The binder covers a largely helical surface of the bacterial transcriptional repressor CzrA, where nonpolar side chains lie among charged and polar ones. It starts as an 86-residue minibinder that meets this surface with two helices.

Target sequence: MKKEECCDHTNEVERVKKDIVCDETLYDVAELFKAFADTTRIKIISVLKDDELCVGAISELVNVSQSAVSHQLRALRNAKIVKSRREGKQIYYLLDDEHIKKIFDMGLEHIVKG

Starting binder: YSVDFENLSPEQILARLAQAAARLYELVQEYIAAYIRERNGDSGSDGGRERRRRYLREIRDAAREFFELLEEFLRRFRERRAAAAG

All structures are computed, and each change in binding is a model's prediction about the interface, not a measurement. Mutations always refer to the binder, and the starting design is the first lead.

## Variant 1

Q: What does A21I do in the binder's first helix?

A: It brings a large predicted loss. A21 rests against the target's F36 and A37, and with isoleucine the model cannot place the binder confidently. The spot probably has little room for a branched side chain.

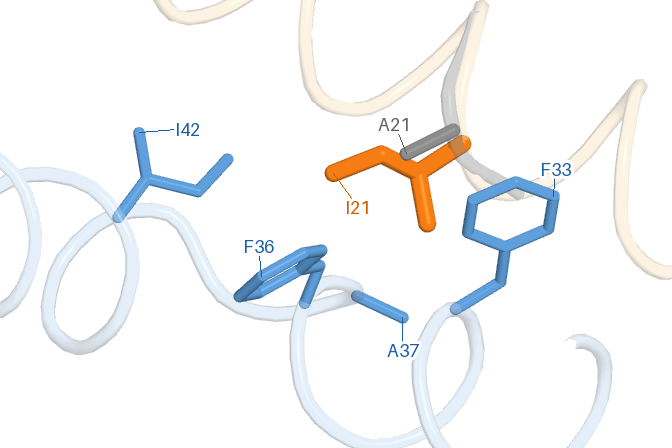
A21I near target F33, F36, A37 and I42, with the old side chain gray, the new one orange and target residues blue. Here and below, any dashes link polar atoms that lie close in one sampled model; the text counts only contacts that most of the models share.

## Variant 2

Q: How does the more polar set Y25R+F66Y+F77Y fare?

A: It is a far poorer predicted binder, with no reliable placement. In the current lead, Y25 meets target A30 and K34, F66 meets F33 and F36, and F77 meets S46 and V47. Arginine near K34 or hydroxyls in nonpolar packing could be costly, but their effects cannot be separated.

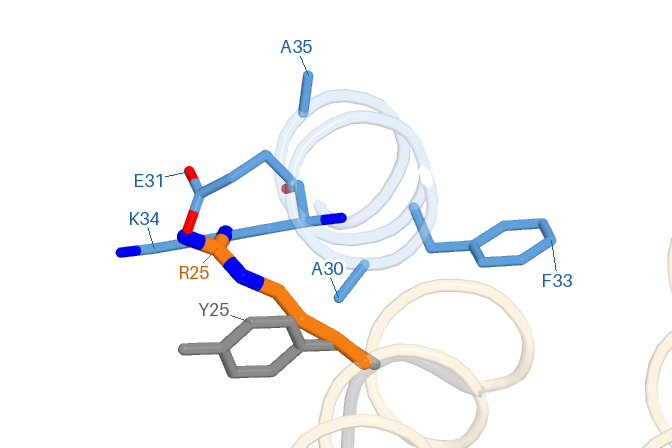
Y25R, laid onto the earlier design's pose, near target A30, F33 and K34.

## Variant 3

Q: What follows from L14D+F66W+L74I?

A: The set is predicted to be very harmful, and the binding geometry becomes uncertain. L14 normally packs against target T39, I42 and K43, and L74 against K49. Aspartate may bury a charge, while tryptophan may crowd the target's F33 and F36.

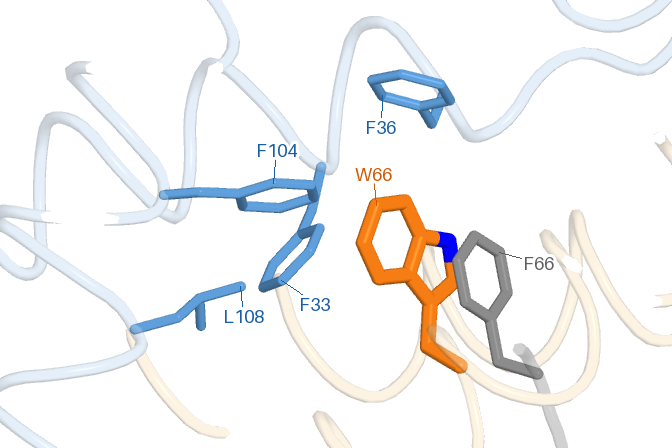
F66W near target F33, F36, F104 and L108.

## Variant 4

Q: Does P10V, early in the first helix, matter?

A: It gives a large predicted gain and becomes the current lead. Neither proline nor valine keeps a steady hold on the target, although binder Y25 gains contact with target F33. The effect may be indirect, through the helix's shape; the contacts do not settle it.

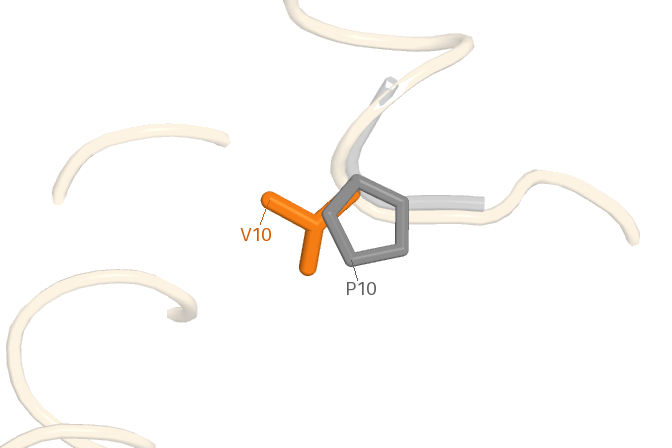
P10V, with no target residue close enough to draw.

## Variant 5

Q: What happens when Y25N+F66L+F77T removes three rings?

A: A large predicted loss follows, with no dependable pose. Y25 had covered target A30, F33 and K34, F66 had met F33 and F36, and F77 had met S46 and V47. Smaller side chains plausibly leave gaps, though no single mutation can be blamed.

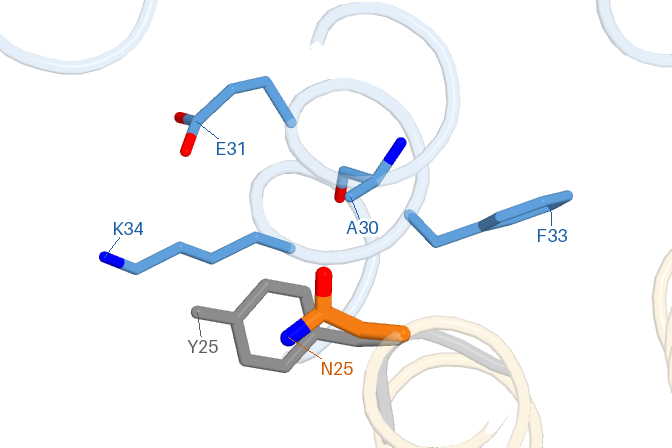
Y25N, laid onto the earlier design's pose, near target A30, F33 and K34.

## Variant 6

Q: Where does L17R+L70F+F77M take the design?

A: It makes a much poorer predicted binder, which the model cannot confidently position. In the current lead, L17 leans on target I42, L70 grazes F36, and F77 covers S46 and V47. Charge beside I42, added bulk at 70 or the missing ring at 77 could each contribute.

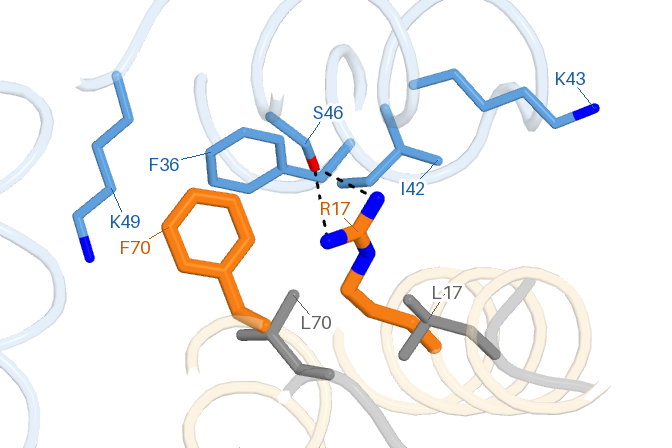
L70F and L17R near target F36, I42, K43 and S46.

## Variant 7

Q: What comes of A21Y+Y35R+R39E?

A: The combination is predicted to be severely harmful and yields no trustworthy pose. Y35 only brushes target D19 and D23, but R39 forms a salt bridge with D23, which glutamate would tend to repel. Tyrosine at 21 may also be too large.

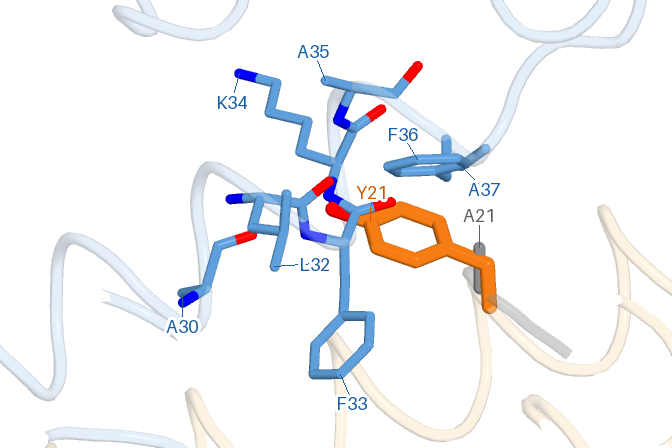
A21Y, laid onto the earlier design's pose, near target F33, F36 and A37.

## Variant 8

Q: How does the first helix take A18F+L24T+Y25Q?

A: The predicted loss is large, and the binder's placement is unresolved. A18 had sat against target D38, while L24 and Y25 both touched F33. The set may crowd one spot while stripping nonpolar cover from another.

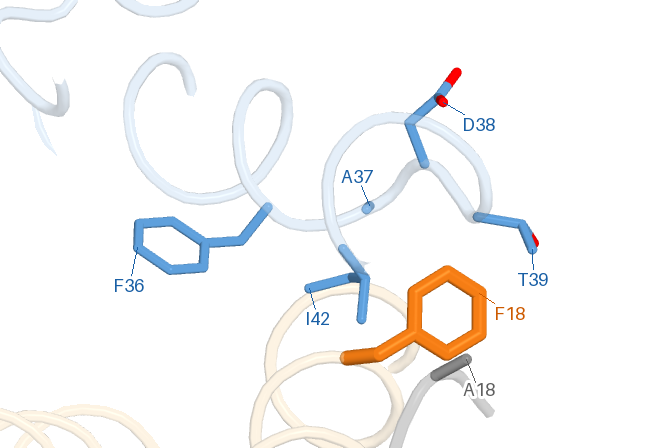
A18F near target A37, D38 and T39.

## Variant 9

Q: What is the effect of F67L in the second helix?

A: It is predicted to be harmful. Phenylalanine reaches both F104 and L108 of the target, whereas leucine keeps only F104. Nonpolar character alone seems insufficient without the ring's reach.

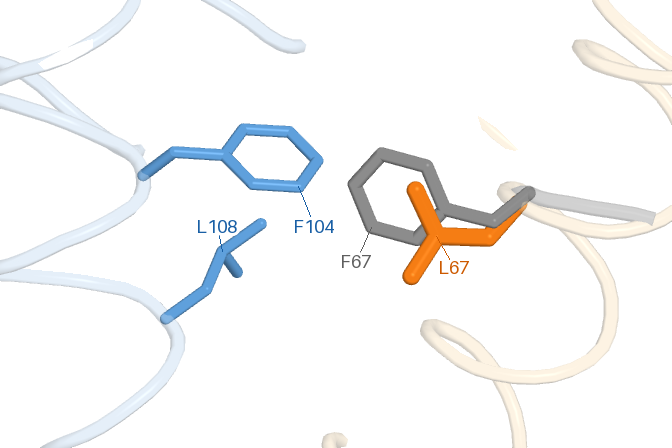
F67L beside target F104 and L108.

## Variant 10

Q: What about A21V, which adds just two carbons?

A: This variant is a far poorer predicted binder. Alanine's fit against target F36 and A37 gives way to an uncertain pose. Valine, isoleucine and tyrosine are all larger than alanine, so tight space is a consistent explanation.

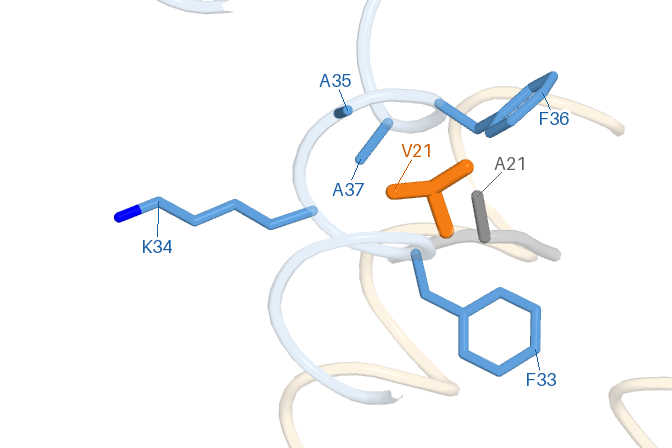
A21V, laid onto the earlier design's pose, near target F33, F36 and A37.

## Variant 11

Q: What does F73S, a ring exchanged for a small polar group, do?

A: It causes a large predicted loss. F73 packs against target I42, while serine merely skims S46. Binder Y25 also loses target F33, and binder F77 loses V47, suggesting that this ring steadies the wider interface.

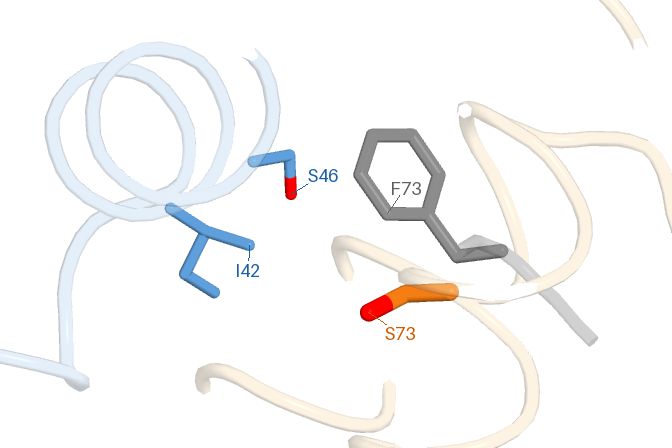
F73S near target I42 and S46.

## Variant 12

Q: How does A18Y fare alone?

A: It is predicted to be very harmful. Alanine lies against target D38, and with tyrosine no convincing pose emerges. Together with the earlier set containing A18F, this suggests that a ring does not fit here.

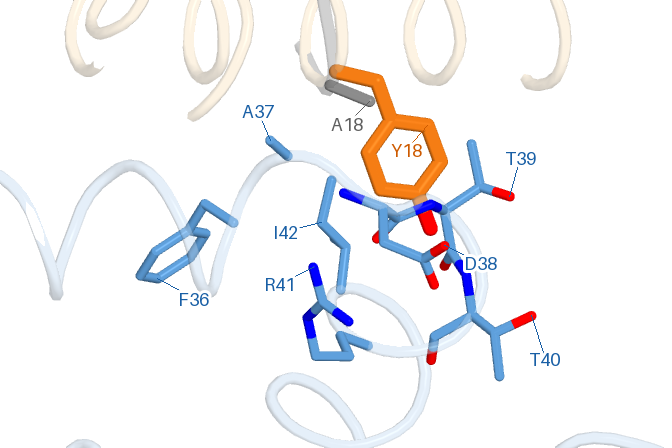
A18Y, laid onto the earlier design's pose, near target A37, D38 and T39.

## Variant 13

Q: What results from V28I+L56A+L74M?

A: This is a much better predicted binder, and it becomes the current lead. I28 keeps target V29 and A30 and adds F33. A56 settles against I111, which leucine only grazed, and M74 adds S46 to the existing K49 contact.

Elsewhere, binder Y31 gains target I111, Y35 gains L26, and R78 no longer sits near the like-charged K49. A closer overall fit is a plausible reason, but the credit belongs to the set.

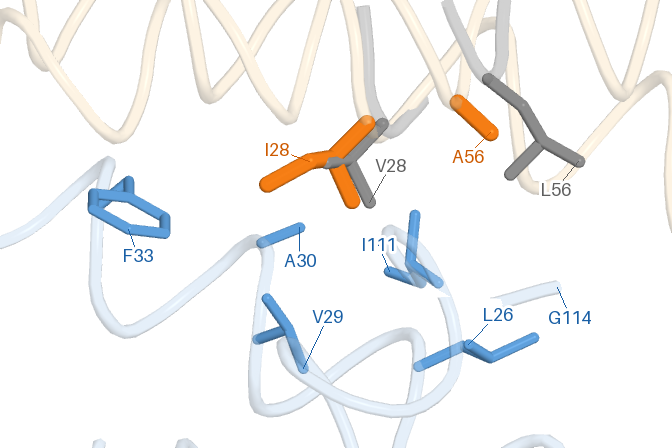
V28I and L56A near target V29, A30, F33 and I111.

## Variant 14

Q: What does Y25E+Q29L+R60L do to this new design?

A: It produces a predicted loss. E25 retains target A30 and K34, L29 packs against Y27 and A30 where glutamine only brushed A30, and L60 retains V112. Binder Y35 trades target L26 for H110, R39 gains a salt bridge with D19, and A56 loses I111. With gains and losses mixed, the contacts offer no clear explanation.

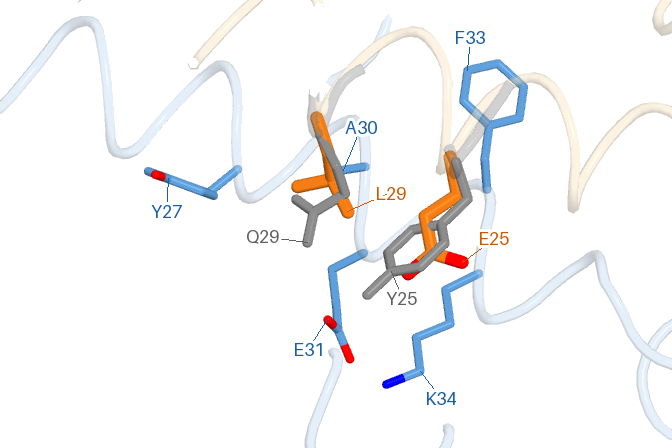
Y25E and Q29L near target Y27, A30 and K34.

## Variant 15

Q: Does the longer, polar side chain of A15Q make a difference?

A: It is predicted to be harmless, but brings no gain and is not kept. Both residues only graze target T39, so this position probably lies at the interface's edge.

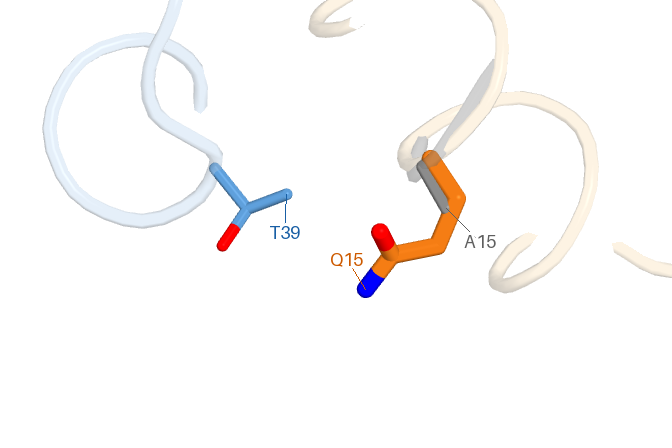
A15Q near target T39.

## Variant 16

Q: What changes with G48T in the second helix?

A: Predicted binding stays about the same, and the current lead stands. Neither residue makes lasting contact with the target, which fits the neutral result.

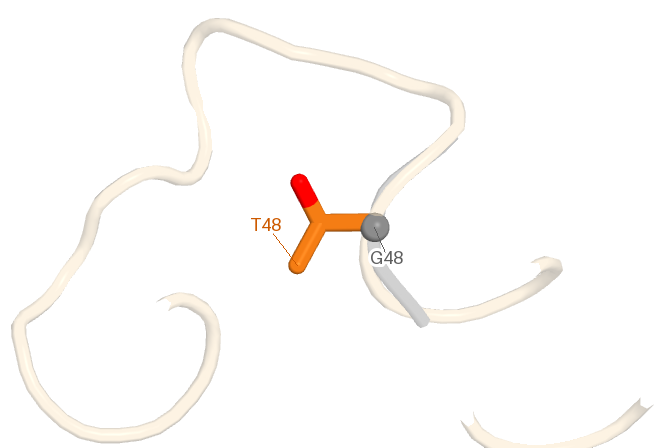
G48T, with no target residue near enough to show.

## Variant 17

Q: How does A22K+R52Q+F67L compare with the current lead?

A: It is a poorer predicted binder. Position 22 still just brushes target A37, and Q52 drops arginine's faint contact with G114. L67 loses L108 and hardly reaches F104. F67L is the likeliest cause, given its earlier predicted loss alone.

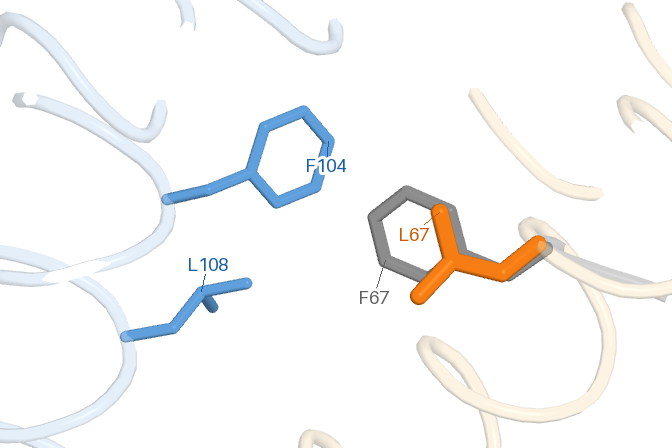
F67L near target F104 and L108.

## Variant 18

Q: What happens when L17V shortens a nonpolar side chain?

A: The mutation is predicted to be harmless and is not carried forward. Valine still meets target I42. Binder I28, L70 and F77 gain target I111, F36 and K43 respectively, while R81 loses its salt bridge with D51. These shifts may offset one another.

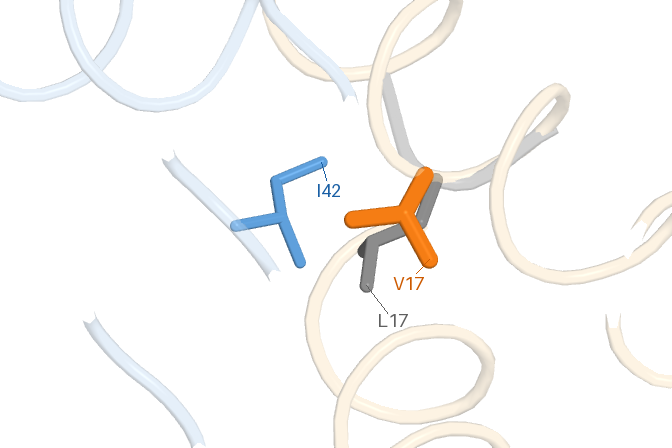
L17V beside target I42.

## What the target wants

The best design is variant 13, carrying P10V+V28I+L56A+L74M. It is a far better predicted binder than the start, with a confidently modelled interface.

Final binder: YSVDFENLSVEQILARLAQAAARLYELIQEYIAAYIRERNGDSGSDGGRERRRRYAREIRDAAREFFELLEEFMRRFRERRAAAAG

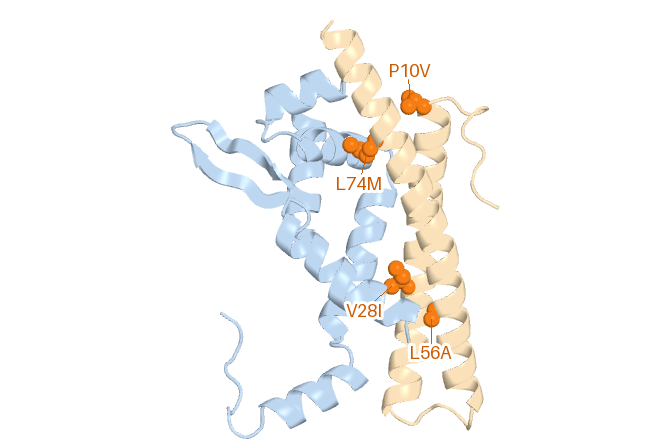
The final complex, with the target pale blue, the binder pale orange and side chains that differ from the start as orange spheres.

The predictions favor small residues where the first helix lies closest: A18 against target A37 and D38, and A21 against F36 and A37. They favor rings on the second helix, with F67 spanning target F104 and L108, and F73 against I42. Leucine or valine serves at 17, and valine is preferred to proline at 10.

Binder L14, L24, Y25, F66 and F77 supply further packing, though they were only changed in combinations. I28, A56 and M74 are favored as a group, meeting target F33, I111 and S46 respectively. Around this packing, binder R39, R78 and R81 form modelled salt bridges with target D23, D50 and D51, and Y35 hydrogen-bonds to the backbone of V21.

The predictions argue against adding bulk at 18 or 21 and against shrinking the rings at 67 or 73. More tentatively, they discourage putting charged or polar groups into the nonpolar contacts.